Interviewer: The target is phosphoadenosine 5'-phosphosulfate reductase: MKSAASSETIGTTPGPTTGEDGEMTEAPEVMVPMAVQNELLEGRKLLEAMEPQQRLAWGLEQFGENFALTTSFGIQSAVLLHMLSTLPGGDAVRVIWIDTGYLPPETYSYAAQLTQQLRIRLVVSQSEMSPARMEALHGRLWESGRVEDLETYHRIRKVEPLERALNDLNTRCWASGVRRGQTDHRRSMTALDPIRERWSLRPLLEWTKRDVYYYMQENNLPQHPLFEQGYSTVGDWHSSGPDVGDLSGRDTRFGGLKQECGIHLPQEVNEGLMGEGI

The starting minibinder is: MEEMVERAAKLVLRAYKQGKISFPELFNKVLDIQYAAKTGDFAKIKRLFRDLPEDIRREMDEIVEEYRR

In silico complex, binder last:
Amino acid sequence: MKSAASSETIGTTPGPTTGEDGEMTEAPEVMVPMAVQNELLEGRKLLEAMEPQQRLAWGLEQFGENFALTTSFGIQSAVLLHMLSTLPGGDAVRVIWIDTGYLPPETYSYAAQLTQQLRIRLVVSQSEMSPARMEALHGRLWESGRVEDLETYHRIRKVEPLERALNDLNTRCWASGVRRGQTDHRRSMTALDPIRERWSLRPLLEWTKRDVYYYMQENNLPQHPLFEQGYSTVGDWHSSGPDVGDLSGRDTRFGGLKQECGIHLPQEVNEGLMGEGI
Amino acid sequence: MEEMVERAAKLVLRAYKQGKISFPELFNKVLDIQYAAKTGDFAKIKRLFRDLPEDIRREMDEIVEEYRR
Repeated sequence: MKSAASSETIGTTPGPTTGEDGEMTEAPEVMVPMAVQNELLEGRKLLEAMEPQQRLAWGLEQFGENFALTTSFGIQSAVLLHMLSTLPGGDAVRVIWIDTGYLPPETYSYAAQLTQQLRIRLVVSQSEMSPARMEALHGRLWESGRVEDLETYHRIRKVEPLERALNDLNTRCWASGVRRGQTDHRRSMTALDPIRERWSLRPLLEWTKRDVYYYMQENNLPQHPLFEQGYSTVGDWHSSGPDVGDLSGRDTRFGGLKQECGIHLPQEVNEGLMGEGI
Repeated sequence: MEEMVERAAKLVLRAYKQGKISFPELFNKVLDIQYAAKTGDFAKIKRLFRDLPEDIRREMDEIVEEYRR
């Protein structure tokens, strides 16, 4: 006789942190019960046949007030934000932005411009730990060169504020500008994946840099001011730079360090807010 | 264990196939069942079924009784 005696054992589970060994990835969507995996697959096939605007509309229709969008106000963020603004009911959708306290001034001004122009219903979330307190207690985590410090930085500045915002809004599905990209990767990302007891919707998953560029030109969307200075991605000021030689895109984040240790970063940080400009 | 979650997910799937709930309701209920099972909250599991057809609710009540022992 087998009993499924489940209890509040939250504090003792090694959990997702043990799945970041760099060999086989982490917390795959196999957390979804076997009984409904075929239906998930069929839903994914439906979404794969849709254009990005249709995927976004699907998310809003299916999740209503429990649907949110996340943004970084980066180089390519205007695309998904504009698509949202063109949908019936899109003006009611909450758009979550994580203010790390380390963003360039240009990102703050760009966020204000886009928010006003597109009439975004913006929700700004910040760490409970100010930048000054974090630096006093932990130092300048971004400067140490150690992966563990970068993970701590991202947890404090991005992951925890994101989780709090999702909880506060009772979000069941969030859409982001995540794109699969062309670099080597063994990821199994789909347009809709279960993550941390919520759904991640990725309307732009198959879009290329060319698709993004074309959309922005066709809709005359304002670009992040740092794009004109040669930035292909923008995050925090201390970890962003213009393209130099063979470094481009996300490779310029943290002076290239992020690419070397990107396989160790938490998946949810990579999906939503870290250099979302791509 | 996951056996109870699998059985409960099959019941929610049946309601979905009958057209009683939408696609996201199917997956939202299933995710909520998984979480409630982890915390041993059988009362919450039963509440998740209250808007489903009576025959499905009865089957879930029977499953809960099996695992509360």

Designer: All structures and outcomes here are computed rather than measured, with binding judged from how the modelled interfaces score.

Interviewer: The first trial is D32E, in the binder's second helix. What happens?

Designer: It ranks about the same, so the parent stays. Asp32 forms a salt bridge with the target's Arg172, and the longer Glu does too. Either acid apparently reaches that charge.

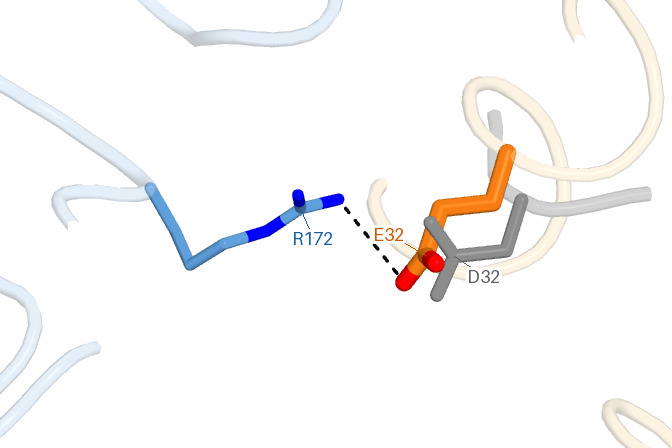
D32E beside the target's Arg172, with the old side chain gray, the new one orange and target residues blue. The close-ups each come from a single predicted structure, whose polar contacts are dashed; only those that persist from model to model count as bonds in the text.

Interviewer: What about V5W, F27Y and F42V together?

Designer: They rank worse, with no reliable pose. In the parent, Val5 rests on the target's Pro33, Phe27 lies against its Val36, Glu39, Leu40 and Trp199, and Phe42 makes no lasting contact. Extra bulk or a hydroxyl could disturb that packing, but the edits cannot be separated.

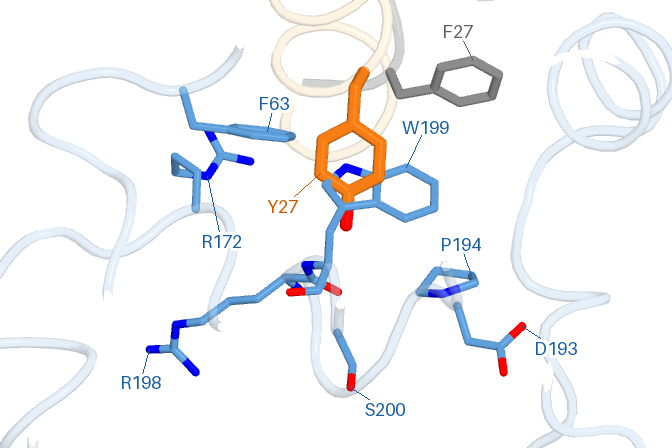
F27Y on the parent's pose, near the target's Phe63, Pro194 and Trp199.

Interviewer: And P24N?

Designer: The calculation disfavors it. Pro24 sits against the target's Gln62 and Phe63, whereas the Asn variant cannot be placed confidently. A polar amide may be a poor neighbor for that aromatic ring.

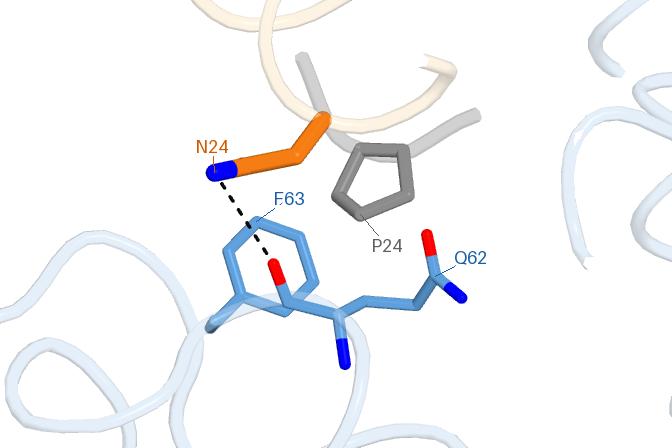
P24N with the target's Gln62 and Phe63.

Interviewer: How do E6M, K10A and F42M fare?

Designer: Worse than the parent, again with an uncertain pose. Glu6 packs against the target's Pro33 and Met34 and hydrogen-bonds to the backbone of Met34 and Ala35. Methionine cannot be expected to replace those bonds. Lys10 only grazes the target and Phe42 stays clear, though neither edit is ruled out as a cause.

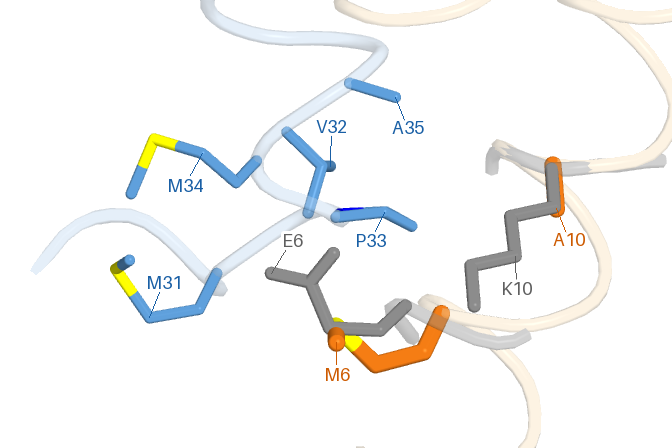
E6M and K10A along the target's Met31 to Ala35.

Interviewer: What does Y35K do, on the second helix?

Designer: It is predicted to bind more tightly and becomes the parent. Tyr35 simply leans on the target's Glu197. Lys keeps that packing and adds a salt bridge, so complementary charge is the likely benefit. The binder's Lys10 also settles against the target's Ala35.

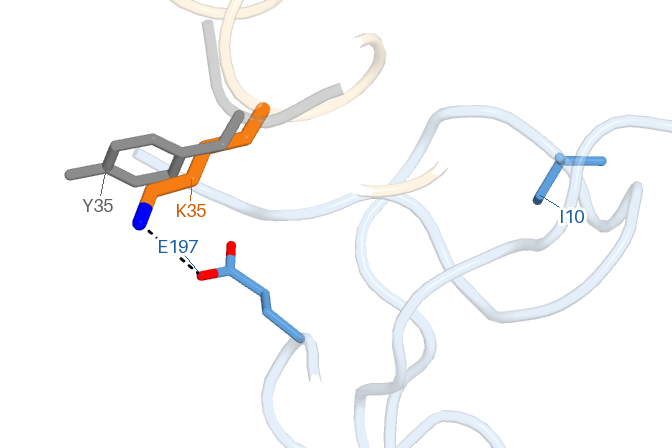
Y35K with the target's Ile10 and Glu197.

Interviewer: Next, F27Y, V30G and D32G?

Designer: That combination ranks far worse and yields no trustworthy pose. The glycines remove Val30's packing against the target's Pro33 and Val36 and Asp32's salt bridge, and may loosen the helix. Tyr27 is again mixed with other edits, so its share is unknown.

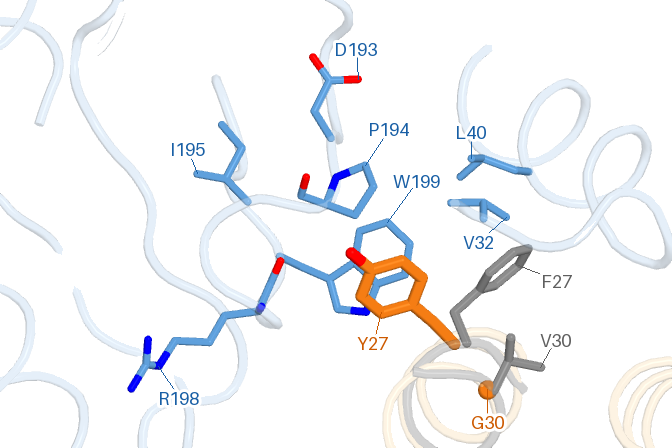
F27Y and V30G on the parent's pose, near the target's Val32, Leu40 and Trp199.

Interviewer: Back at position 24, what about P24A?

Designer: It ranks far better and is carried forward. Ala keeps proline's contacts with the target's Gln62 and Phe63 and adds a hydrogen bond from its own backbone to Gln62. Proline has no backbone NH to donate, which may explain the gain. Asn has one too, so a small nonpolar side chain seems to matter as well.

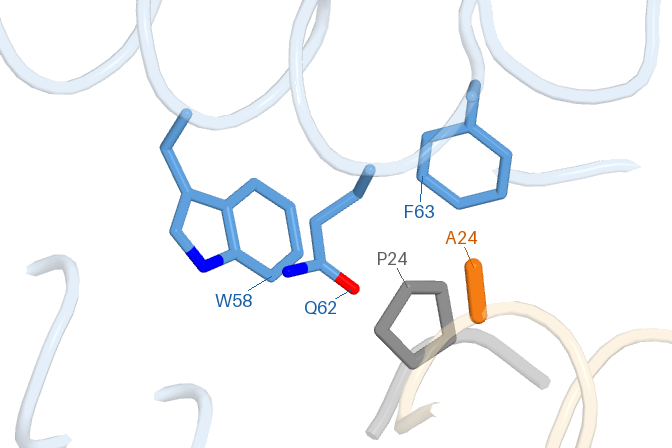
P24A with the target's Trp58, Gln62 and Phe63.

Interviewer: And N28T?

Designer: The ranking hardly moves, and the parent is kept. Both residues touch the target's Arg172. Asn28's hydrogen bond to the target's Trp199 disappears, while the backbone of the binder's Phe27 gains one to it, perhaps an even trade.

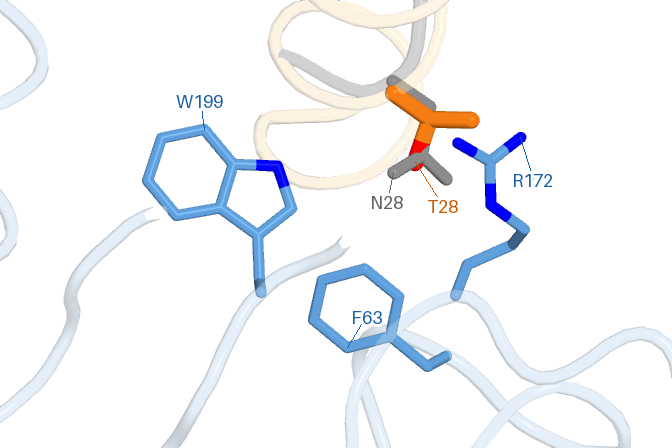
N28T with the target's Phe63, Arg172 and Trp199.

Interviewer: What comes of F23L, A24V and K35I?

Designer: Predicted binding is much weaker. Phe23 lies against the target's Gly43, Trp58 and Leu192, while Leu only brushes Glu39 and Gly43. Val24 reaches Trp58 but lacks the backbone bond to Gln62. Ile35 still touches Glu197, without a salt bridge. Any of these losses could contribute.

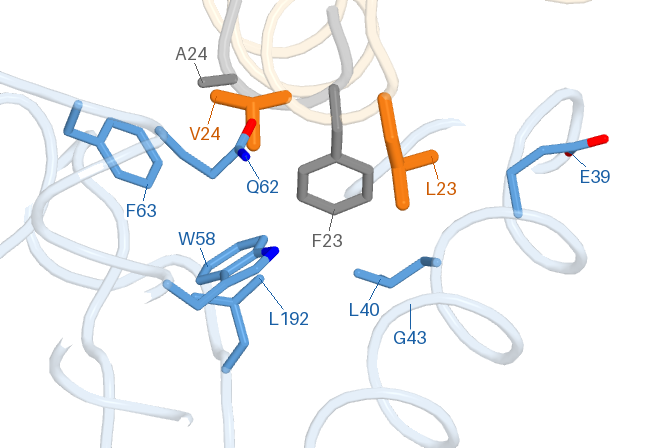
F23L and A24V near the target's Gly43, Trp58, Gln62, Phe63 and Leu192.

Interviewer: How about T39K, also in the second helix?

Designer: It makes no real difference to the ranking and is not kept. Neither Thr nor Lys holds a contact with the target, so the new charge appears to have no partner.

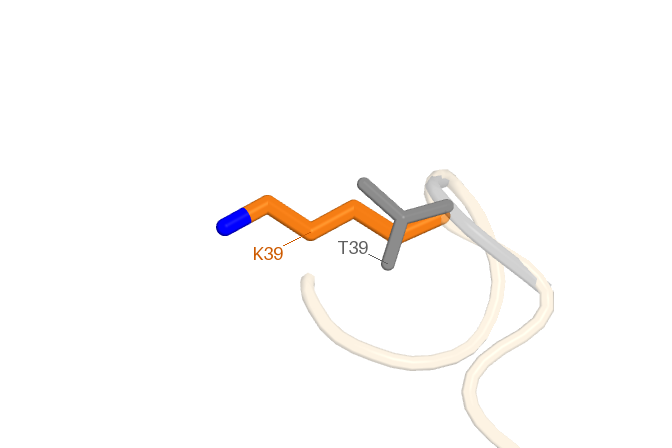
T39K, with no target residue close enough to draw.

Interviewer: And L13A, L26P and D32E?

Designer: They are strongly disfavored, leaving the pose unresolved. Leu13 packs against the target's Val36 and Glu39, which Leu26 skims. Ala shortens the former side chain, and proline may distort the second helix. D32E was neutral alone in an earlier parent, so the other two are likelier causes.

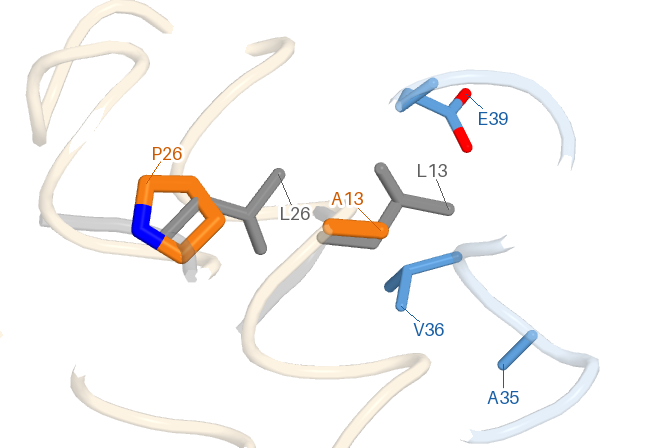
L13A and L26P on the parent's pose, with the target's Ala35, Val36 and Glu39.

Interviewer: What happens with V12L, Q18E and N28T?

Designer: This set ranks better and becomes the parent. Positions 12 and 18, in the first helix, have no stable target contact before or after. Thr28 repeats its earlier exchange of hydrogen bonds at the target's Trp199. The binder's Val30 trades the target's Val36 for Val32, and Leu31 picks up Glu197. Since N28T alone was neutral, the contacts don't clearly explain the gain.

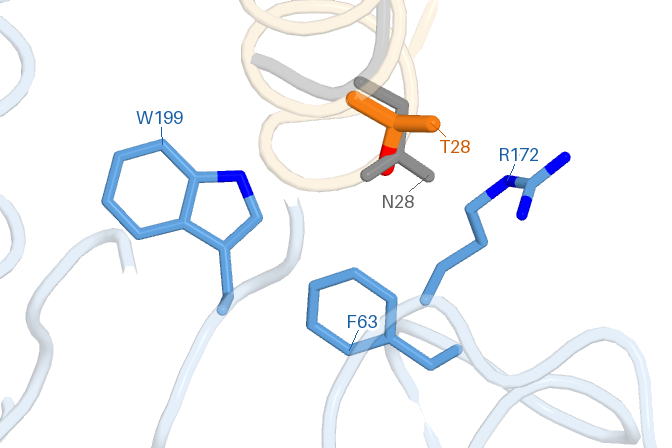
N28T beside the target's Phe63, Arg172 and Trp199.

Interviewer: What about F27Q by itself?

Designer: It ranks far worse. The binder adopts a different pose, where Gln27 hydrogen-bonds to the backbone of the target's Met31 and Phe27's packing against Val36, Glu39, Leu40 and Trp199 is gone. That largely hydrophobic patch seems to anchor the binder, and an amide suits it poorly.

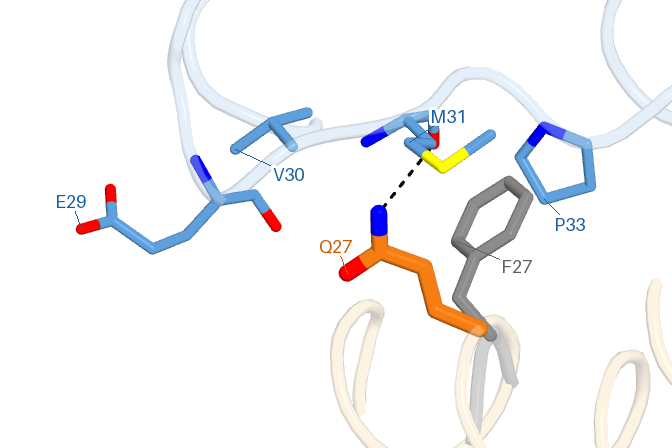
F27Q near the target's Glu29, Val30, Met31 and Pro33, with the parent laid onto the variant's pose.

Interviewer: And F27V?

Designer: The calculation strongly disfavors it too. Val27 keeps its packing and backbone bond with the target's Trp199 but falls short of Val36, Glu39 and Leu40. The binder's Ala24 also loses its bond to Gln62. Being hydrophobic is apparently insufficient without the ring's reach.

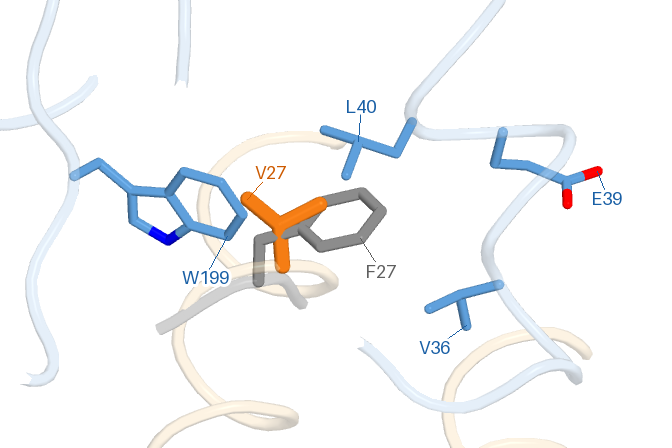
F27V with the target's Val36, Glu39, Leu40 and Trp199.

Interviewer: One helical turn along, what does L31Y do?

Designer: It is predicted to bind far more weakly. Leu31 nestles against the target's Glu197, Arg198 and Trp199, while Tyr retains only Glu197. The backbone bond from the binder's Phe27 to Trp199 also goes. The larger, rigid ring probably cannot fit as leucine does.

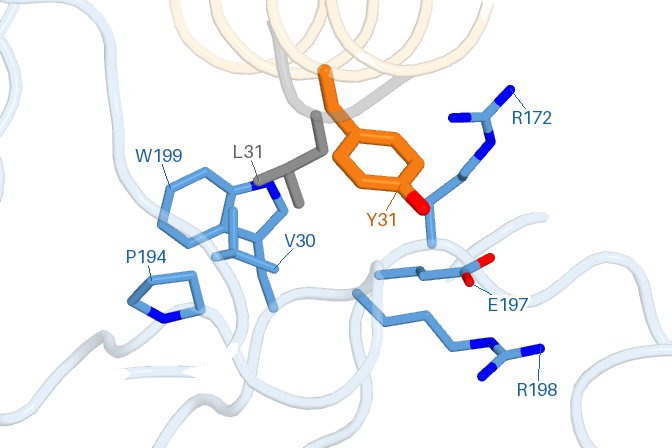
L31Y near the target's Pro194, Glu197, Arg198 and Trp199.

Interviewer: And L31Y combined with E6I and K35S?

Designer: Again far worse than the parent. The pose shifts, putting Tyr31 against the target's Pro194 and Trp199. Ile6 touches Pro33 but loses Glu6's hydrogen bonds to the target backbone, and Ser35 lets go of Glu197. L31Y is damaging alone, so the cost of the others is unclear.

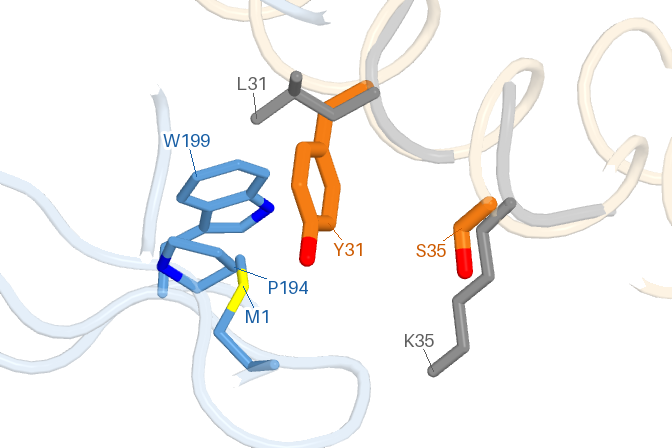
L31Y and K35S near the target's Met1, Pro194 and Trp199, with the parent laid onto the variant's pose.

Interviewer: What about K10F, Q34L and K35R?

Designer: They rank far worse, and no dependable pose emerges. Gln34 hydrogen-bonds to the backbone of the target's Met31, which a leucine side chain cannot do. Phe10 adds bulk where Lys scarcely meets the target's Ala35. Arg35 keeps the positive charge, but whether it could pair with Glu197 remains open.

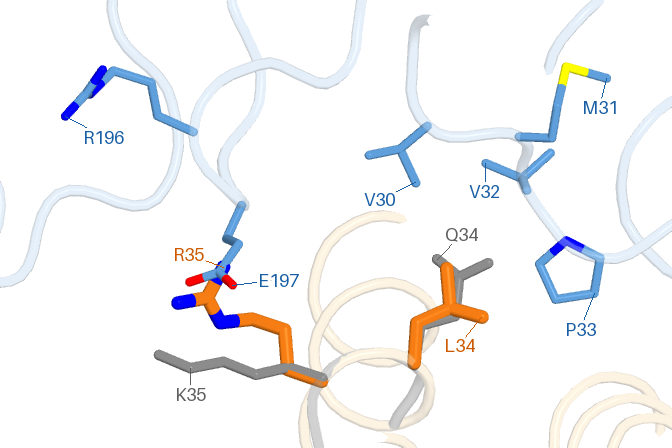
Q34L and K35R on the parent's pose, near the target's Met31, Pro33 and Glu197.

Interviewer: Which design comes out best overall?

Designer: The one carrying V12L, Q18E, P24A, N28T and Y35K. It ranks far better than the start, with a confidently predicted interface: MEEMVERAAKLLLRAYKEGKISFAELFTKVLDIQKAAKTGDFAKIKRLFRDLPEDIRREMDEIVEEYRR

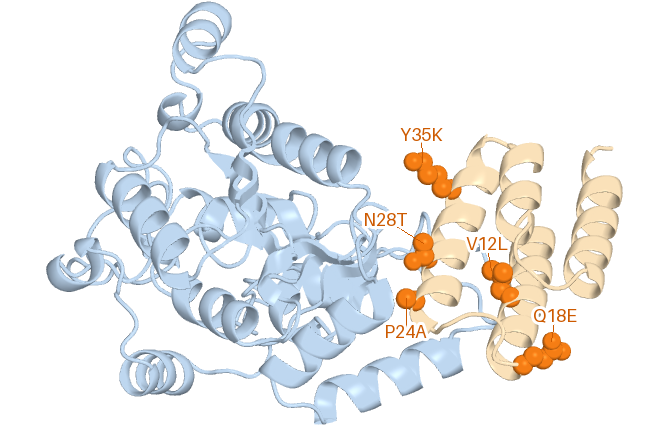
The final complex, with the target pale blue, the binder pale orange and side chains that differ from the start as orange spheres.

Interviewer: So what does this target want from a binder?

Designer: The predictions favor a nonpolar core on the second helix: Phe27 spanning the target's Val36, Leu40 and Trp199, Leu31 beside Trp199, and a small Ala24 whose backbone can bond to Gln62. At the edge, they favor Lys35 opposite the target's Glu197.

The binder's Phe23 against Trp58, Leu13 against Glu39, and Val5 and Val30 against Pro33 also look worth keeping, as do Glu6 and Gln34, which bond to the target's loop backbone. Those were changed only in combinations, so the evidence is weaker. The binder's Ala9 packing on Pro33 and Lys17 pairing with Glu39 go untested. Position 28 accepts Asn or Thr, 32 either acid, and 39 Thr or Lys.

The calculation disfavors a smaller or polar residue at 27, tyrosine at 31 and asparagine at 24. Glycine or proline in the middle of the second helix also looks risky, though each appeared only alongside other edits.